A tryptophan just ahead of the two active-site cysteines marked the site on the target, the thioredoxin domain of bovine mitochondrial thioredoxin. The binder was an antibody Fv. All structures and binding outcomes here were computed, and none was measured.

Target: TFNIQDGPDFQDRVVNSETPVVVDFHAQWCGPCKILGPRLEKVVAKQHGKVVMAKVDIDDHTDLALEYEVSAVPTVLAMKNGDVVDKFVGIKDEDQLEAFLKKLIG

Starting Fv: VH: QVQLVQSGAEVKKPGASVKVSCKASGYTFTNYAINWVRQAPGQGLEWMGEITPSYDFTYYDEKFQGRVTMTRDTSISTAYMELSRLRSDDTAVYYCARRDLLTGGHSDYWGQGTTVTVSS VL: DIQMTQSPSFLSASVGDRVTITCRASQSVSKYLAWYQQKPEKAPKRLIYKASTLDSGVPSRFSGSGSGTEFTLTISSLQPEDFATYYCQQQDGQSHTFGQGTKLEIK

Here is the predicted structure of the unmutated complex.
Amino acid sequence: TFNIQDGPDFQDRVVNSETPVVVDFHAQWCGPCKILGPRLEKVVAKQHGKVVMAKVDIDDHTDLALEYEVSAVPTVLAMKNGDVVDKFVGIKDEDQLEAFLKKLIG
Amino acid sequence: QVQLVQSGAEVKKPGASVKVSCKASGYTFTNYAINWVRQAPGQGLEWMGEITPSYDFTYYDEKFQGRVTMTRDTSISTAYMELSRLRSDDTAVYYCARRDLLTGGHSDYWGQGTTVTVSS
Amino acid sequence: DIQMTQSPSFLSASVGDRVTITCRASQSVSKYLAWYQQKPEKAPKRLIYKASTLDSGVPSRFSGSGSGTEFTLTISSLQPEDFATYYCQQQDGQSHTFGQGTKLEIK
Repeated sequence: TFNIQDGPDFQDRVVNSETPVVVDFHAQWCGPCKILGPRLEKVVAKQHGKVVMAKVDIDDHTDLALEYEVSAVPTVLAMKNGDVVDKFVGIKDEDQLEAFLKKLIG
Repeated sequence: QVQLVQSGAEVKKPGASVKVSCKASGYTFTNYAINWVRQAPGQGLEWMGEITPSYDFTYYDEKFQGRVTMTRDTSISTAYMELSRLRSDDTAVYYCARRDLLTGGHSDYWGQGTTVTVSS
Repeated sequence: DIQMTQSPSFLSASVGDRVTITCRASQSVSKYLAWYQQKPEKAPKRLIYKASTLDSGVPSRFSGSGSGTEFTLTISSLQPEDFATYYCQQQDGQSHTFGQGTKLEIK
């Protein structure tokens, strides 16, 4: 799990990643984000490196939120080979998150 | 234009429940959260909790946990707040207020308020 | 639970005066603080969010500053329509608590 620092960081670590990436768009003022974030981190850790998690604070990166058409937080994007292949808005339980990641990993 | 229109005034006896509605118009209901805030006569504002209609998520101030239930019906763009086991000190004006789920900031549009009076 | 304390609770001032209202949090809320104006028998109106971002349509005489635990709302030149009660509210964490309010009255 890592926090995106700027646009070039996102390009290098997410868009150009050889490993599928789940991107968690969040904000400190977002109560549901504080529940989803740790839950997603836990489920990603169970995948033993087959997927990585990137965190984007939308207060610091409004340009990325606009670029990827994020209209609310939390939003999670599934990205593979630089492309968004799936997404969801809001909270999922661990079983739902495991299903989401399984589709991304394959 | 954004509007939040609340249900009318209620008079209740101690021990009863009240359910206040908040109908939204002029925006995409599921892109925003709805906060509930109350104000007792002559007192300040008191945050009660929030519902996020797009995924039916709620969280409440500890003071109201166990007595408050916030729900919504997205088909009619309406949020509800139900407070049970009413006491006289629940007499207040109850407001719903919208909060942006993308840009932050609290409660940019407010309903007109619903007066709930709890008396014997 | 984060407590918000406003000072002063009451303020008397004249049209044209510069007024400052302070809000202090019991623990850091970063920049996640909003200011509201409320007139008698009306719903509150948001003025400022994220400590310093002026809401659309709010006159430029209003400004906010601060981060962490201490925040200020400043009205640079009071107008007759500014006499109201002002509330801060923290937006960090689960409970979004309000300060107790500052009533601004005409001298």

Numbering is sequential along each chain. Binder residues are labelled heavy or light, and unlabelled residues belong to the target.

In the starting model, light Tyr32 lay against that tryptophan, Trp29, and light Lys50 formed a salt bridge with Asp59. Heavy Tyr55 and heavy Phe57 of CDR-H2 met Pro32, while heavy Leu101 and heavy Leu102 of CDR-H3 followed the loop from Val70 to Val73. Each variant was built on and compared with the reference, the best design up to that point.

Heavy G104I + light Y32F + light Q91H was predicted to bind worse and was dropped. All three positions bordered Trp29, and phenylalanine lacked the hydroxyl with which light Tyr32 had hydrogen-bonded to Asp59. With no reliable pose for the variant, the blame could not be divided.

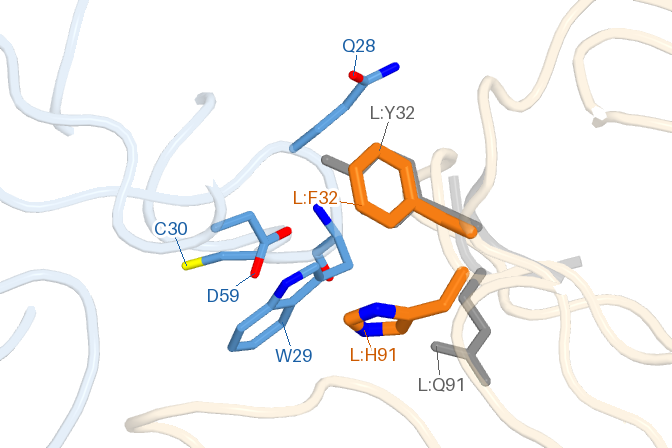
Light Y32F + light Q91H overlaid on the earlier pose near Gln28, Trp29 and Asp59, with old side chains gray, new ones orange and target residues blue. These views use one predicted model apiece and draw its polar contacts as dashes; only those that persist from model to model count as bonds in the text.

Heavy F57Y was predicted to strengthen binding and became the reference. The ring kept its contacts with Pro32, Ile35 and Ile91 and added Gly31, suggesting that tyrosine covered this largely nonpolar patch more fully.

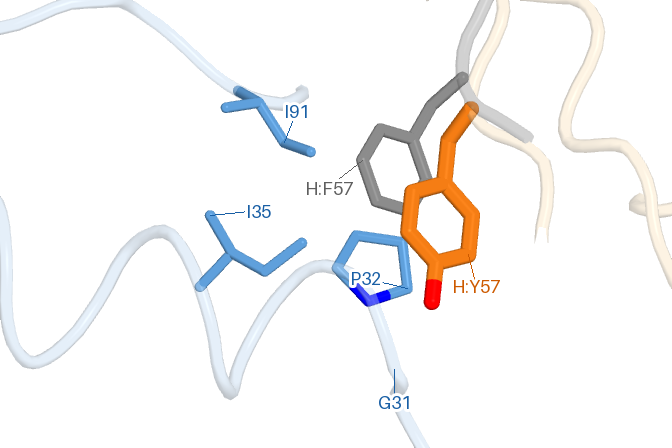
Heavy F57Y with Gly31, Pro32, Ile35 and Ile91.

Heavy L101Y was computed to be strongly unfavorable. The leucine had rested on Ala72, its backbone hydrogen-bonded to that of Val73. The variant could not be placed with confidence, perhaps because a large ring did not fit where the two backbones met.

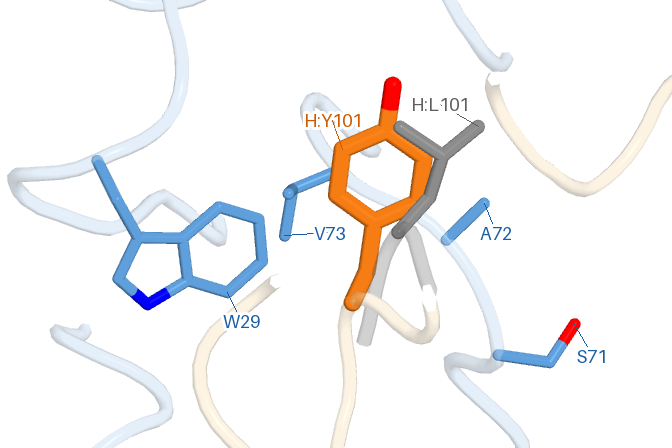
Heavy L101Y with Trp29, Ser71, Ala72 and Val73.

Heavy T52Y left predicted binding about the same, so the reference stood. In CDR-H2, tyrosine pressed against Pro32, which threonine had only grazed, but heavy Leu102 lost contact with Val70. The two effects may have cancelled.

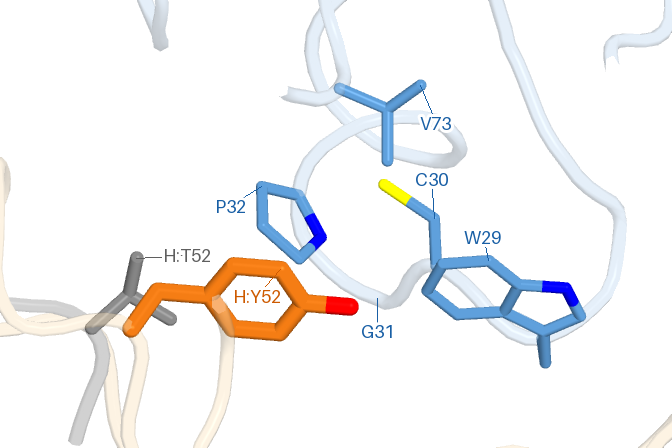
Heavy T52Y with Cys30, Gly31 and Pro32.

Heavy Y57N + heavy L102Y + light D92S was expected to hurt badly. It removed the ring beside Pro32 and Ile35, enlarged a leucine that had fitted against Ile58, Val70 and Ser71, and replaced a hydrogen-bond partner of Gln28. No dependable model emerged to show which change mattered.

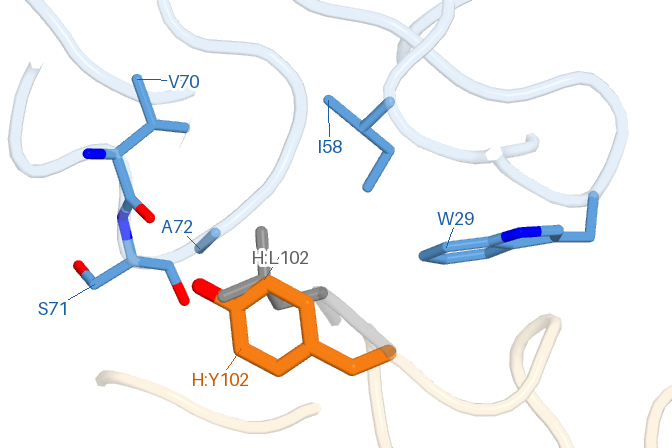
Heavy L102Y overlaid on the earlier pose near Ile58, Val70 and Ser71.

With heavy Y55V, the Fv was predicted to bind far more weakly. The tyrosine had spanned Pro32, Pro74, Val89 and Gly90 and hydrogen-bonded to the Val73 backbone. Valine was probably too short to bridge that surface, though its pose was uncertain.

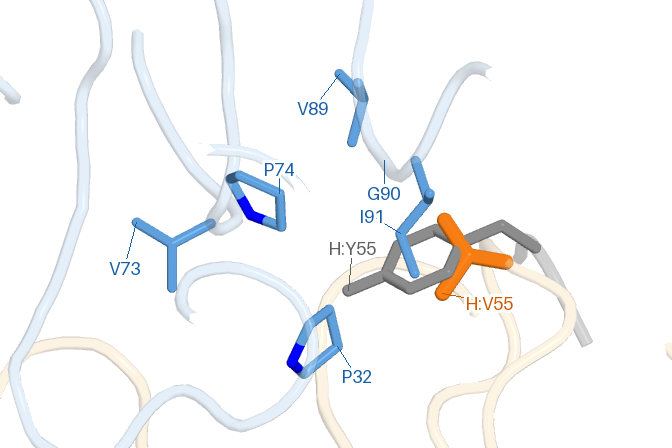
Heavy Y55V with Pro32, Pro74, Val89 and Gly90.

Heavy Y57S was predicted to weaken binding sharply, and it gave no trustworthy pose. Serine offered a hydroxyl but no ring to cover Gly31, Pro32, Ile35 and Ile91. Since phenylalanine had also supported a bound model, the ring seemed the more important part of this tyrosine.

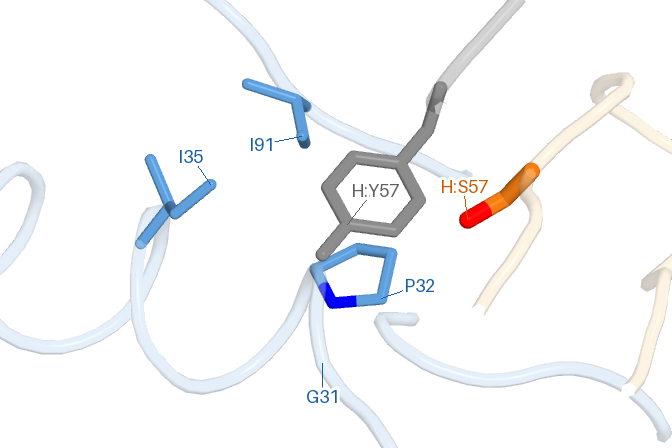
Heavy Y57S with Gly31, Pro32, Ile35 and Ile91.

Heavy L101F + heavy G105D + light D92R was computed to be very unfavorable. It put a ring beside Ala72, a charge near Trp29 and an arginine where aspartate had hydrogen-bonded to Gln28. The result echoed heavy L101Y, but the complex was too uncertain to implicate any single change.

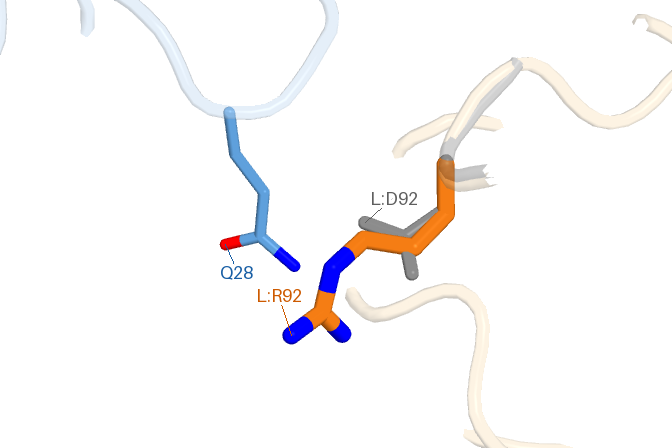
Light D92R overlaid on the earlier pose beside Gln28.

Heavy Y55L was predicted to bind much worse, with no settled pose. Leucine, though larger than valine, also failed to stand in for tyrosine across Pro32, Pro74, Val89 and Gly90. Prolines often stack on aromatic faces, so a flat ring probably mattered beyond simple hydrophobicity.

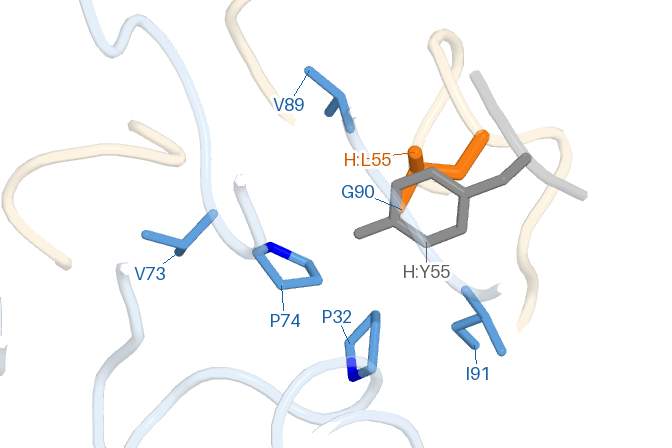
Heavy Y55L with Pro32, Pro74, Val89 and Gly90.

Heavy T52Y + heavy Y55F + heavy R99Q was predicted to bind more tightly, and all three changes were carried forward. Heavy Tyr52 met Pro32, and heavy Phe55 gave up the hydrogen bond to Val73 but kept its packing and reached Ile91. Heavy Gln99 in CDR-H3, like the arginine, only brushed Trp29. Elsewhere, heavy Asn31 gained a hydrogen bond to Ser71, heavy Leu101 traded its backbone bond with Val73 for contact with Trp29, and heavy Leu102 left Ile58 and Val70. No one change could be credited.

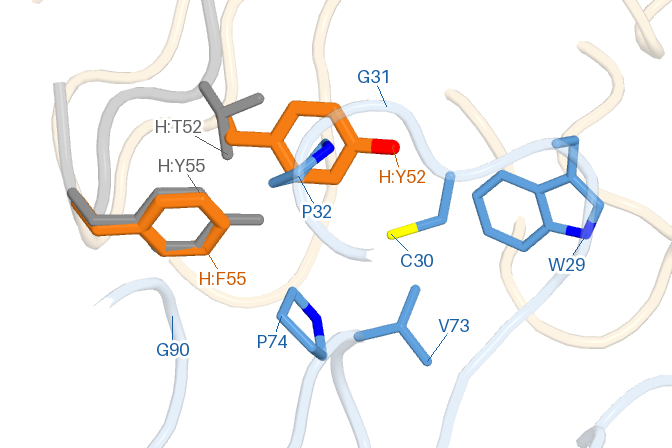
Heavy Y55F + heavy T52Y with Cys30, Pro32, Pro74 and Gly90.

Heavy L101N was computed to be roughly neutral and was not kept. Leucine had by then touched Trp29, Ile58, Ser71, Ala72 and Val73. Asparagine retained the Trp29 contact and hydrogen-bonded to the Ser71 backbone, which may have offset the lost packing. This position seemed to tolerate polarity better than bulk.

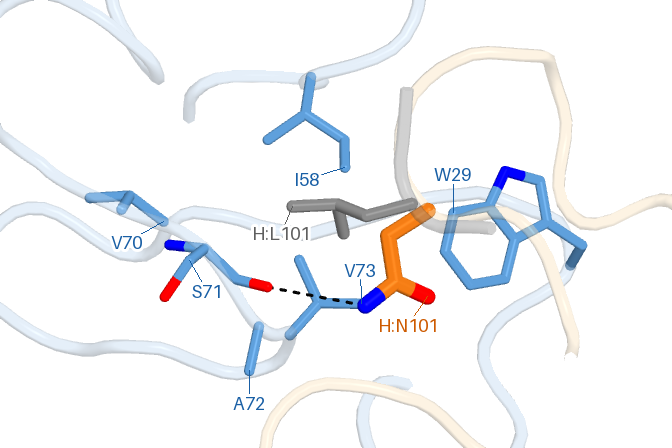
Heavy L101N with Trp29, Ile58, Ser71, Ala72 and Val73.

Heavy G105L was expected to help and joined the reference. Its own contacts did not explain this, since glycine had skimmed Trp29 and leucine made no lasting contact. The benefit may have come through the shape of CDR-H3: heavy Leu101 regained its backbone bond to Val73 and heavy Leu102 met Ser71, although some packing was lost elsewhere.

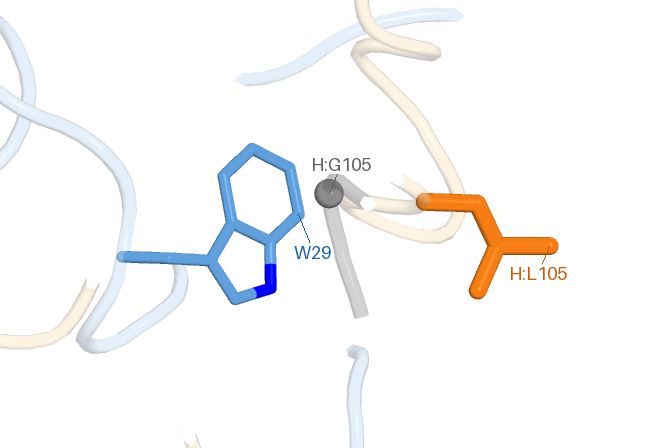
Heavy G105L with Trp29.

For heavy Y52D, predicted binding weakened greatly. Aspartate scarcely reached Pro32, where the ring had rested, and heavy Phe55 lost that proline too. A short, charged side chain was probably a poor match for this nonpolar spot.

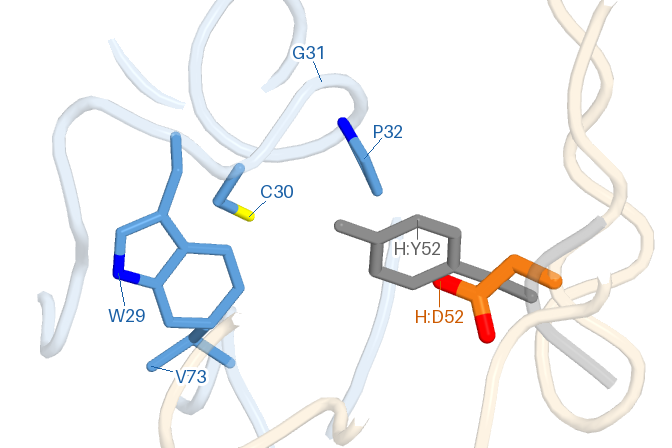
Heavy Y52D with Cys30, Gly31 and Pro32.

Heavy G104E was expected to hurt severely. The glycine had sat at the edge of Trp29, and the variant had no credible pose. Like the earlier variant containing heavy G104I, it suggested little room for a side chain here, or a backbone shape that needed glycine.

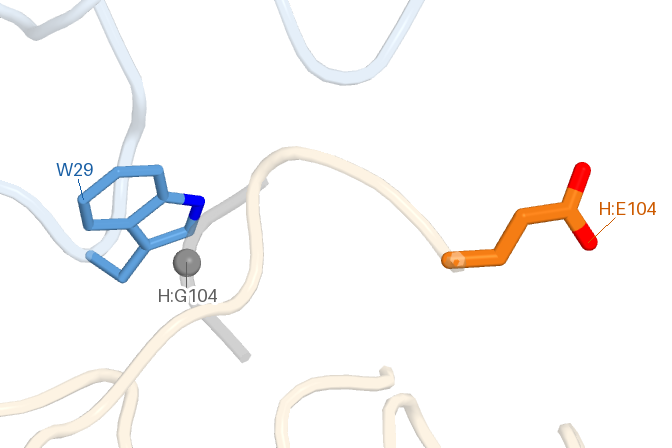
Heavy G104E overlaid on the earlier pose beside Trp29.

Heavy H106G was computed to be favorable and was adopted. Neither residue made steady contact with the target, so glycine may have acted by letting CDR-H3 settle differently. The backbone of heavy Gly104 now hydrogen-bonded to Trp29, heavy Leu105 leaned on the same residue, and heavy Leu102 recovered Ile58. Light Tyr32 lost its hydrogen bond to Asp59, and light Asp92 its packing against Gln28.

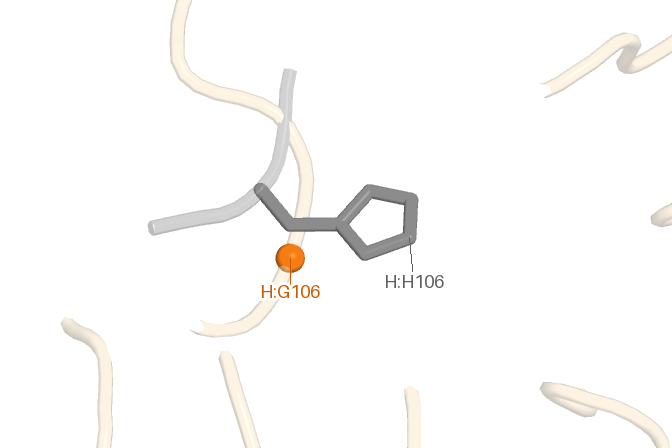
Heavy H106G, with no target residue near enough to draw.

The reversion heavy Y52T was predicted to bind far worse. Tyrosine had covered Cys30 and Pro32, whereas threonine only grazed the proline. Heavy Asn31 also lost Ser71, heavy Leu102 lost Leu66, and light Lys31 lost its salt bridge to Asp60. Because heavy T52Y alone had been neutral earlier, the ring's value apparently depended on the surrounding changes.

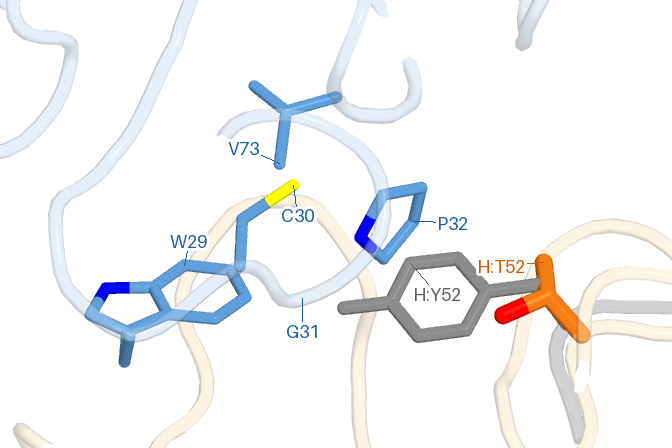
Heavy Y52T with Cys30, Gly31 and Pro32.

Heavy Y52S was computed to be highly unfavorable. Serine held neither Cys30 nor Pro32, and the hydrogen bond from heavy Asn31 to Ser71 disappeared again. Heavy Phe55 exchanged Ile91 for Val73 and Val89, which evidently did not make up for the missing ring.

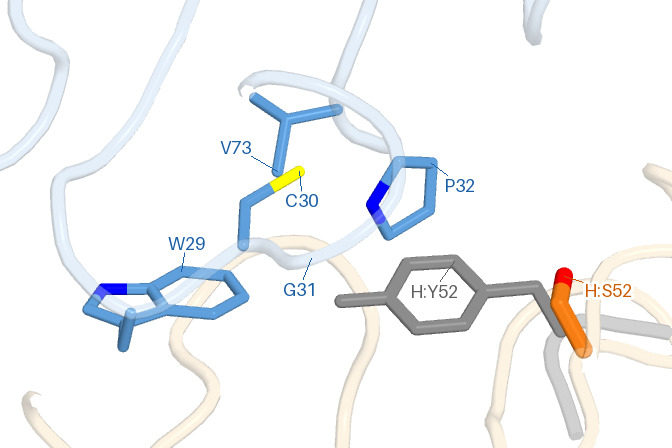
Heavy Y52S with Cys30, Pro32 and Val73.

Heavy Y52N + heavy F55Y + heavy Y57W was predicted to bind much more weakly. Heavy Trp57 kept its predecessor's contacts, but heavy Asn52 hardly met Pro32, and heavy Tyr55 lost Pro74 and Ile91 while gaining Val89. The single changes at heavy position 52 made that ring's removal a plausible cause, though this variant did not isolate it.

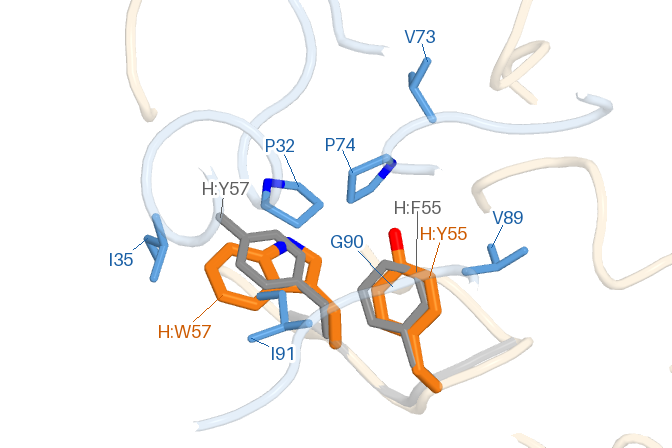
Heavy F55Y + heavy Y57W with Pro32, Ile35, Pro74 and Ile91.

The best design overall carried T52Y + Y55F + F57Y + R99Q + G105L + H106G, all in the heavy chain. It was predicted to bind far more tightly than the start, with a confidently modelled interface.

Final Fv: VH: QVQLVQSGAEVKKPGASVKVSCKASGYTFTNYAINWVRQAPGQGLEWMGEIYPSFDYTYYDEKFQGRVTMTRDTSISTAYMELSRLRSDDTAVYYCARQDLLTGLGSDYWGQGTTVTVSS VL: DIQMTQSPSFLSASVGDRVTITCRASQSVSKYLAWYQQKPEKAPKRLIYKASTLDSGVPSRFSGSGSGTEFTLTISSLQPEDFATYYCQQQDGQSHTFGQGTKLEIK

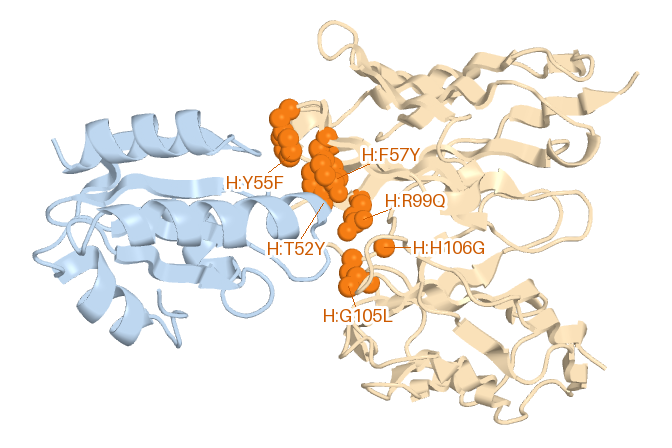
The final complex, with the target pale blue, the binder pale orange and side chains that differ from the start as orange spheres.

The predictions favored aromatic rings around Pro32: tyrosine at heavy 52 beside Cys30, phenylalanine at heavy 55 toward Pro74 and Gly90, and tyrosine at heavy 57 toward Ile35 and Ile91. Along Ser71 to Val73 they favored moderate size, with leucine or asparagine at heavy 101, and leucine was retained at heavy 102. Near Trp29 they preferred glycine, leucine and glycine at heavy 104 to 106. The light chain supplied a tyrosine against Trp29, lysines for Asp59 and Asp60, and an aspartate for Gln28, though none was tested alone. The changes to avoid, by these predictions, were replacing any of the three rings with a nonaromatic residue, placing a ring at heavy 101, and adding a large side chain at heavy 104.